The target was the energy transducer TonB from Desulfuromonadales.

Target sequence: MGEELLQASFGTREGPKVVGLKPEYPLRARRLNKEGLVLVQLHLDRKGKLNQARVVEKAGYGFDEAALTAVKEAKFLPASRNGQSVACLALLPIRFRLRAGL

Starting binder sequence: NKIEAGDYLSEKIKEEILKKVKKAYEKVKKTGKPTEYVANIYFSNGIPIRIYFVLENGKPKLKIYMESYSPEEEDKKIEKELDELIERIKKVLQ

Structure prediction before any mutation:
């Protein structure tokens, strides 16, 4: 296919939206007190169906797998352009943060 | 153990969390389990906050985990709320 996808960003007005994203902090990362950022590239069709998800920036410690699992279980609304739903290639950052006390 | 916080931690919600923390602290000391669940907190932006005690070298350590896909500015506001909560917890458990 020589067709090019619109590149879009979550959090913009015309970008795709995610619903029900529930990443789970990996046990290994909890035990090792690791934090991480995973960048996931999503191919969404014009109906918001997830065609492909790929980690483009890894964090290790199980974060990458947790992010992919969450993305595959989530639902998406498509990107729009000129008021019409379009397919897109979009980046979704998923952050895993830890606060420790005592 | 599910706490709906809205945009910030009210004093009433902080008091509820402190009660759960104190109960979990005593339970982990009594049982010696490697982890003890305390609570989940849900802010209005959908970010879940999970609080546990984890035994490290025989001592209960408080751990708070956040998984976010929100803008970083929103995360910073929540982190400030959590820092204040942690300071309250330290005072209660001293």
């Amino acid at each position: 296919m020589g067709e090019e996808l619109l590149q879009a960003s979550f959090g913009t007005r015309e970008g795709p939206k995610v619903v029900g994203l529930k990443p789970e902090y990996p046990l290994r990362a909890r035990r090792l007190n690791k934090e991480g950022l995973v960048l996931v590239q999503l191919h969404l069709d014009r109906k918001g169906k997830l065609n492909q998800a790929r980690v483009v920036e890894k964090a290790g410690y199980g974060f990458d797998e947790a992010a992919l699992t969450a993305v595959k279980e989530a639902k998406f609304l498509p990107a729009s352009r000129n008021g019409q739903s379009v397919a897109c290639l979009a980046l979704l950052p998923i952050r895993f943060r830890l606060r420790a006390g005592l | 153990n599910k706490i709906e916080a809205g945009d910030y931690l009210s004093e009433k919600i902080k008091e509820e969390i402190l009660k759960k923390v104190k109960k979990a602290y005593e339970k982990v000391k009594k049982t010696g389990k490697p982890t003890e669940y305390v609570a989940n907190i849900y802010f209005s932006n959908g970010i879940p906050i999970r609080i546990y005690f984890v035994l490290e070298n025989g001592k209960p350590k408080l751990k708070i985990y956040m998984e976010s896909y929100s803008p970083e500015e929103e995360d910073k506001k929540i982190e400030k709320e959590l820092d204040e909560l942690i300071e309250r917890i330290k005072k209660v458990l001293q």

All structures and outcomes described here were computed, not measured, with each design assessed at its predicted binding interface.

## Trial 1

For the binder swaps Tyr65→Gln + Lys90→Tyr, predicted affinity declined sharply from that of the parent sequence, here the starting binder. Tyr65, on strand 4, had rested against target Tyr25, Arg30 and Leu98, whereas Lys90, on helix 2, only grazed target Leu102. The variant could not be placed reliably, leaving its contacts unknown. Loss of the aromatic ring was a plausible cause, but neither swap was isolated.

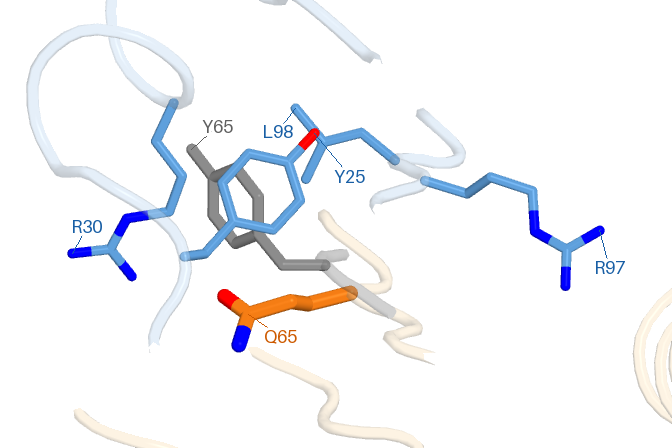
Close-up of Tyr65→Gln, with the old side chain in gray, the new one in orange, and target Tyr25, Arg30, Arg97 and Leu98 in blue. Throughout, dashed lines are the polar contacts of just the one model drawn; a bond that most other predictions lack is treated as absent in the text.

## Trial 2

The modelled interaction of the Tyr69→Phe variant lost much of the parent sequence's strength. Tyr69, in the binder loop after strand 4, had lain against target Val18 and Leu21. Phenylalanine lacks only the hydroxyl, yet no trustworthy binding arrangement emerged. A polar group may have mattered here, although the original nonpolar contacts did not show why.

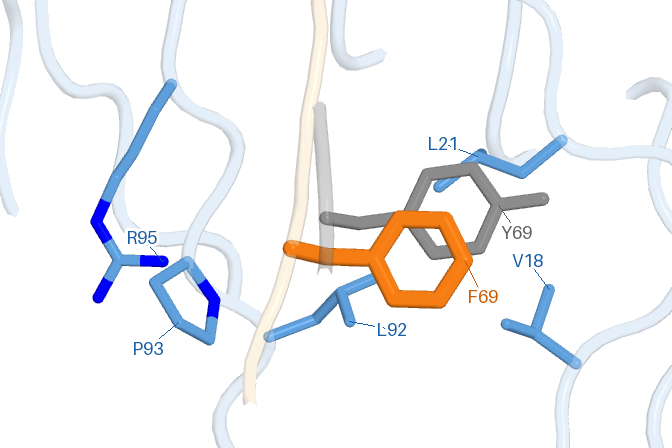
Tyr69→Phe with target Val18, Leu21, Leu92, Pro93 and Arg95.

## Trial 3

In predicted binding, the Pro60→Tyr + Tyr65→Ser variant fell far short of the parent sequence. Binder Pro60, on strand 4, had only brushed target Leu102, while serine is too small to span the target surface that Tyr65 covered. The complex was again too uncertain to interpret. The recurrence cast suspicion on losing Tyr65, though a second swap accompanied it both times.

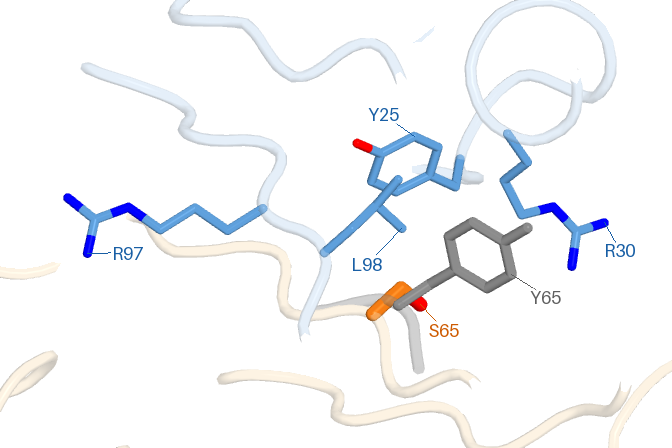
Tyr65→Ser with target Tyr25, Arg30, Arg97 and Leu98.

## Trial 4

When Pro71→Tyr was introduced, the computed verdict for binding was severe impairment. This binder loop proline had made only glancing contact with target Arg95, and the variant had no dependable placement on the target. Proline restricts the backbone, so it may have helped shape the turn between strand 4 and helix 2.

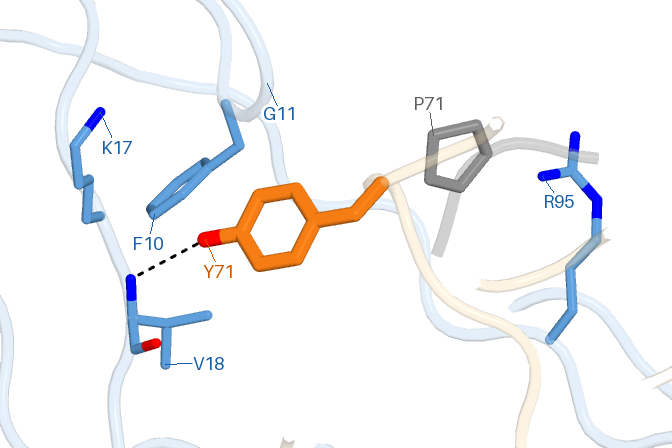
Pro71→Tyr with target Phe10, Gly11, Lys17, Val18 and Arg95.

## Trial 5

When Glu4→Tyr was applied to the binder, predicted binding went up. Neither residue at this strand 1 position contacted the target consistently. Elsewhere, binder Glu67 gained a hydrogen bond to the backbone of target Tyr25. The benefit therefore appeared indirect, by a route the contacts did not reveal. This variant became the parent sequence.

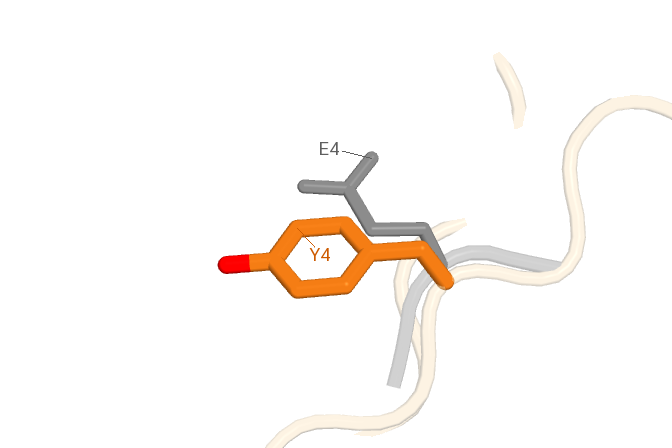
Glu4→Tyr, with no target residue near enough to be drawn.

## Trial 6

Our model suggested that Arg50→Asp + Lys61→Val hindered recognition of the target. On binder strand 3, Asp50 turned a like-charge encounter with target Arg30 into a salt bridge. However, Val61, on strand 4, gave up the lysine's hydrogen bond to the backbone of target Leu102 and merely skimmed target Ala100 and Gly101. Binder Glu67 also lost its bond to target Tyr25. The better charge pairing was evidently not enough.

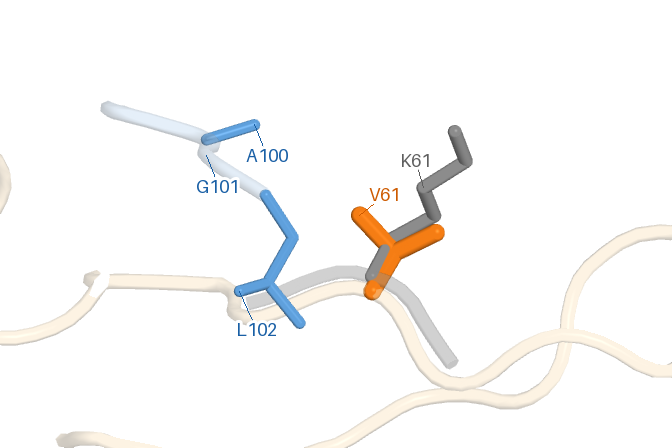
Lys61→Val with target Ala100, Gly101 and Leu102.

## Trial 7

With Ser70→Ala, predicted affinity dropped far below that of the parent sequence. This binder loop residue formed a hydrogen bond to target Arg95 through its backbone, and alanine kept that bond. The contacts thus left the decline unexplained, although serine's hydroxyl may have helped organize the loop.

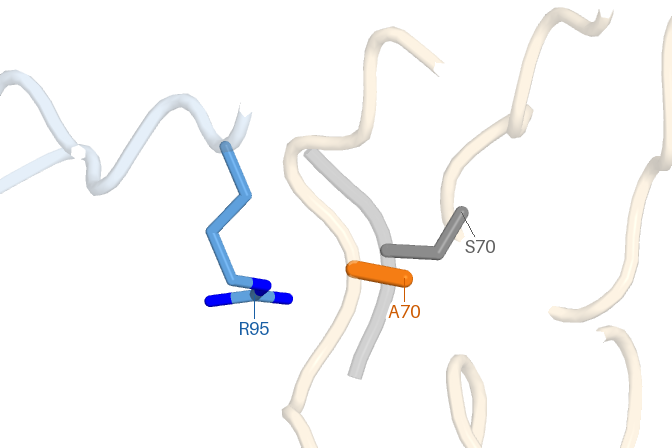
Ser70→Ala with target Arg95.

## Trial 8

The computed interaction of the Tyr69→Asn + Ser70→Ala variant was much weaker than that of the parent sequence. In the binder loop, Asn69 lay against target Leu21 and Leu92 instead of Val18 and Leu21, and Ala70 retained its backbone bond to target Arg95. Because Ser70→Ala alone had caused a large decline, the result said little about asparagine.

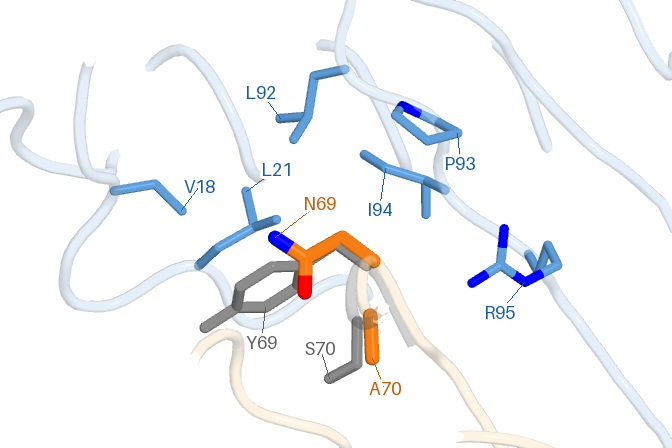
Tyr69→Asn + Ser70→Ala with target Val18, Leu21, Leu92, Pro93, Ile94 and Arg95.

## Trial 9

The Ile47→Val + Leu62→Val variant's modelled binding underperformed the parent sequence by a wide margin. Both swaps shortened nonpolar binder side chains. On strand 3, position 47 lost its faint contact with target Leu21 and Pro23. On strand 4, Val62 kept the backbone pairing with target Gly101 but no longer reached target Leu102. Binder Ile86 gained contact with target Arg99, which apparently did not compensate for the reduced packing.

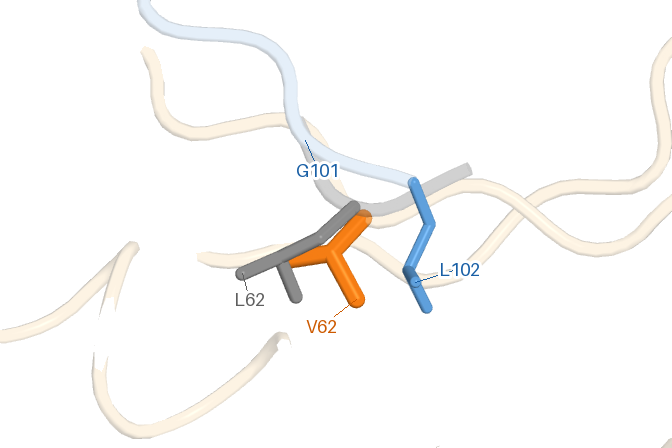
Leu62→Val with target Gly101 and Leu102.

## Trial 10

Introducing Ile49→Leu brought a large impairment in predicted binding. Neither isomer at this strand 3 position engaged the target persistently. Binder Arg50 gained a hydrogen bond to the backbone of target Pro23, while binder Lys61 lost its bond to target Leu102. Isoleucine's β-branched shape generally suits strands and may have supported the sheet, but the contacts did not explain so large an effect.

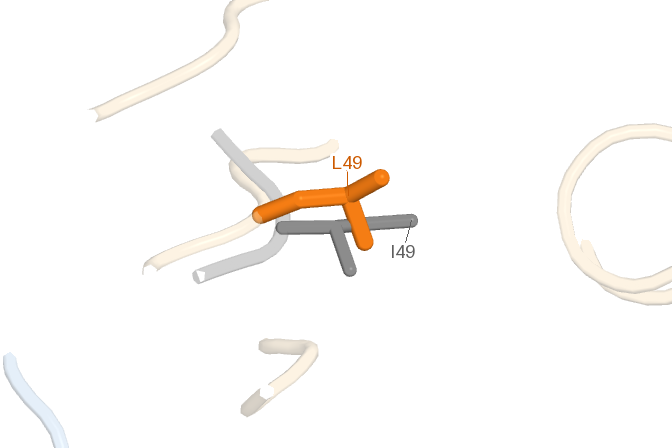
Ile49→Leu, with no target residue within drawing range.

## Trial 11

With Tyr25→Phe in the binder, predicted binding went down steeply. This helix 1 position had no lasting target contact in either form. Nevertheless, binder Phe53 and Leu93 lost contact with target Leu102, Lys61 lost its hydrogen bond to that residue, and binder Ile89 met it instead. Removing the hydroxyl may have altered the binder's internal packing and thus its hold on the target's C-terminus.

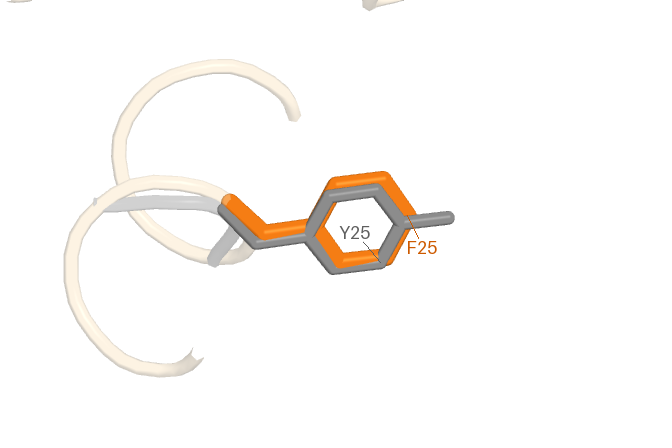
Binder Tyr25→Phe, with the old binder superimposed on the new pose and no target residue close enough to show.

## Trial 12

The model indicated that Ala39→Met + Pro48→Ile enhanced recognition of the target. Binder position 39, on strand 2, remained outside the interface. On strand 3, Ile48 settled against target Lys22, where proline had made no regular contact. Binder Tyr42 also reached Lys22, Tyr52 met target Arg30, and Arg50 formed a hydrogen bond to the backbone of target Pro23. At the other end, binder Phe53 and Lys61 lost their respective packing and hydrogen bond with target Leu102, and binder Leu62 lost its pairing with target Gly101.

Isoleucine suits both a strand and the hydrocarbon stem of a lysine, so it may have broadened the interface, although its effect was not separated from that of Met39. Both swaps were carried forward.

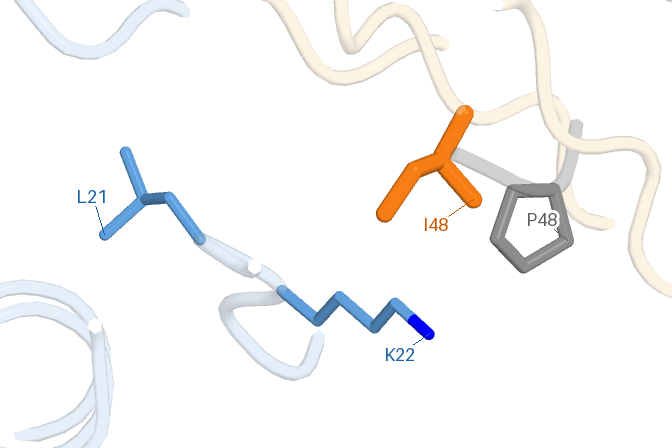
Pro48→Ile with target Leu21 and Lys22.

## Trial 13

For Asn40→Lys, computed affinity declined from that of the parent sequence. Neither side chain at this strand 2 position held a stable target contact, but binder Glu67 lost its hydrogen bond to the backbone of target Tyr25. That loss had also accompanied the decline in trial 6, although how this swap produced it was unclear.

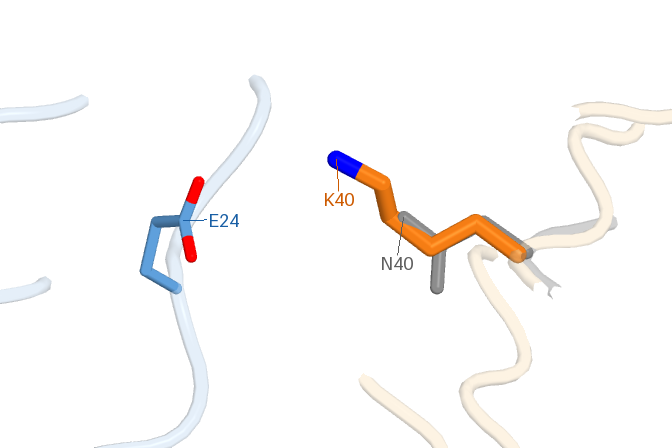
Asn40→Lys with target Glu24.

## Trial 14

The predicted interaction of the Glu67→Gln + Tyr69→Asn variant gained strength over the parent sequence. On strand 4, Glu67 had contacted target Pro23, Tyr25 and Phe96 and bonded to the Tyr25 backbone. Gln67 stayed against the two aromatic rings and bonded to the Pro23 backbone instead. In the loop, Asn69 kept the tyrosine's contacts with target Leu21 and Leu92 but not Val18 and Ile94. Binder Ile64 lost contact with target Arg99.

A neutral amide can donate a hydrogen bond to a backbone carbonyl and is easier to bury than a carboxylate, which may have favored Gln67. Neither swap was isolated, and both entered the parent sequence.

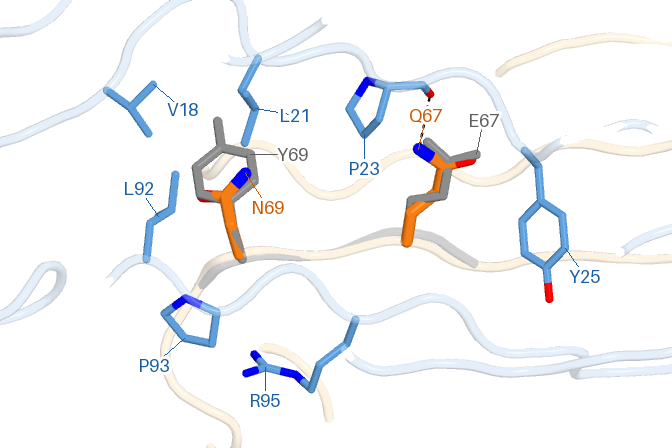
Glu67→Gln + Tyr69→Asn with target Val18, Leu21, Pro23, Tyr25, Leu92, Pro93 and Arg95.

## Trial 15

The Lys61→Val variant's predicted binding roughly paralleled that of the parent sequence, which was retained. Both binder residues lay against target Gly101 and Leu102, so the charge seemed dispensable here. This hinted that Arg50→Asp had caused the decline in trial 6, but in that earlier parent Lys61 still had a hydrogen bond to lose.

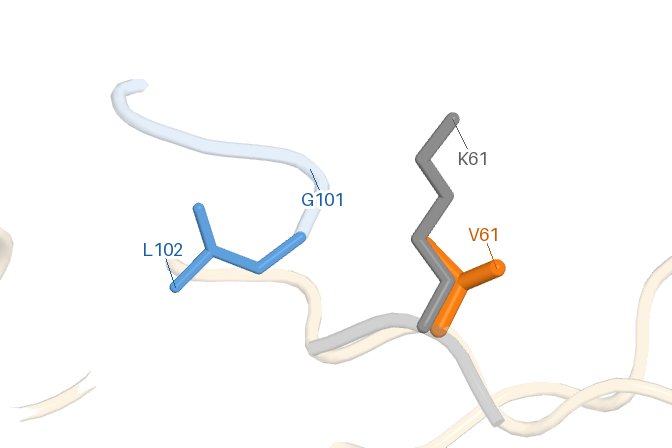
Lys61→Val with target Gly101 and Leu102.

## Trial 16

When Asn40→Lys + Ser70→Ala was introduced, the modelled verdict was impaired binding. Binder position 40 still lacked a consistent target contact, and Ala70 preserved the backbone bond to target Arg95. Binder Ile64 regained contact with target Arg99 as Met66 lost it, and binder Lys61 slipped off target Gly101. Each swap had been unfavorable alone, but these small shifts offered no clear mechanism.

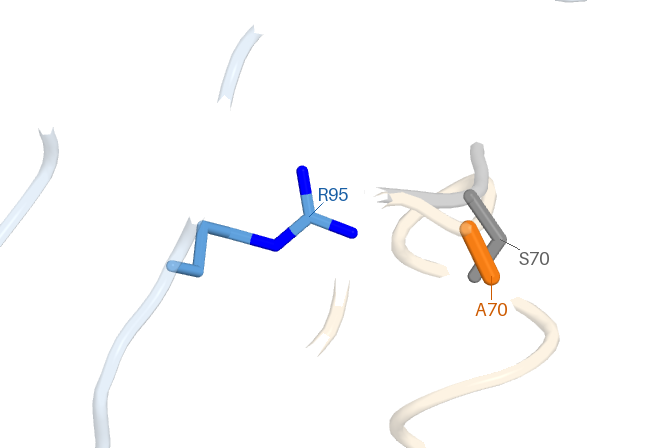
Ser70→Ala with target Arg95.

## Trial 17

Applying Gly46→Trp to the binder sent predicted binding sharply down. On strand 3, glycine had only brushed target Leu21, whereas tryptophan lay across target Val19, Gly20 and Lys22. Binder Gln67 gained packing against target Pro23. However, binder Leu62 switched its backbone partner from target Leu102 to Gly101, Ile64 lost its pairing with target Ala100, and Lys61 left Gly101. The bulky ring may have displaced the paired strands or strained a backbone suited to glycine.

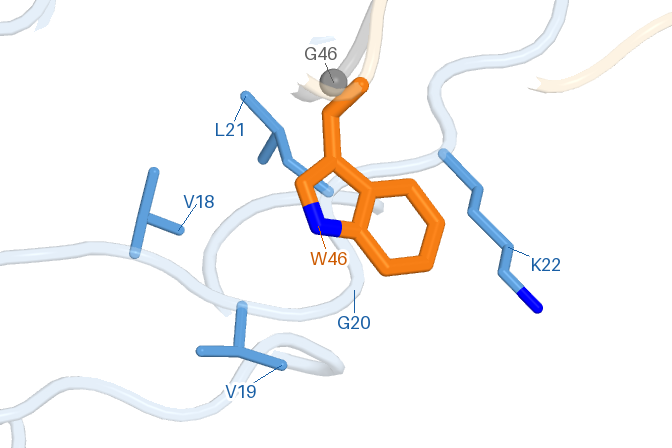
Gly46→Trp with target Val18, Val19, Gly20, Leu21 and Lys22.

## Trial 18

Our model suggested that Tyr65→Asp + Ile89→Ala greatly hindered recognition of the target. Binder Asp65 stayed against target Tyr25 and formed a salt bridge with Arg30, but lost the tyrosine's packing against target Arg30 and Leu98 and its bond to the Arg30 backbone. On helix 2, Ala89 scarcely reached target Leu102, although binder Leu93 moved against it. Binder Lys61 lost contact with target Gly101 and Leu102, Lys63 lost its bond to target Asn33, Leu62 paired with Gly101, and Gln67 gained packing against target Pro23. Both swaps removed bulk, and the salt bridge apparently could not offset their combined cost.

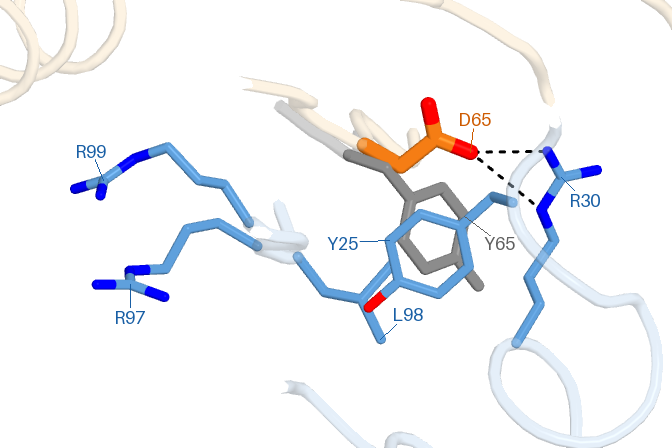
Tyr65→Asp with target Tyr25, Arg30, Arg97, Leu98 and Arg99.

## Final design

The best design carried Glu4→Tyr + Ala39→Met + Pro48→Ile + Glu67→Gln + Tyr69→Asn. It was predicted to bind far better than the starting binder, with a confidently modelled interface.

Final binder sequence: NKIYAGDYLSEKIKEEILKKVKKAYEKVKKTGKPTEYVMNIYFSNGIIIRIYFVLENGKPKLKIYMQSNSPEEEDKKIEKELDELIERIKKVLQ

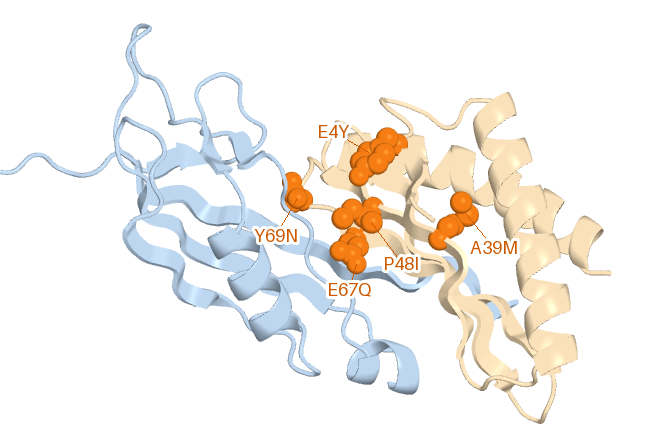
The whole final complex, with the target in pale blue, the binder in pale orange, and side chains that differ from the start as orange spheres.

## What the predictions favored

The predictions favored an extended binder strand, with Leu62, Ile64, Met66 and Ser68 pairing through their backbones along the target stretch from Arg95 to Leu102. Beside it, they favored a large aromatic side chain at binder position 65, covering target Tyr25, Arg30 and Leu98, although every replacement came with a second swap. The best design had a neutral amide at position 67 facing target Pro23, and polar Asn69 and Ser70 followed by Pro71 in the loop.

Around this strand, binder Tyr42 and Ile48 supplied nonpolar surface for target Lys22, and binder Leu62, Ile86 and Ile89 did so for target Leu102. The acidic binder residues Asp75 and Asp83 formed salt bridges with target Arg95 and Arg99, respectively. Position 61 accepted lysine or valine in the final background.

The predictions argued against bulk at binder position 46, phenylalanine at 69, alanine at 70, tyrosine at 71 and lysine at 40. Variants that shortened the side chains around target Leu102, or added an aspartate to pair with target Arg30, also fared worse, always as double swaps. Even conservative changes outside the interface, such as binder Ile49→Leu and Tyr25→Phe, were best avoided, suggesting that the scaffold holding the strand mattered along with the contacts themselves.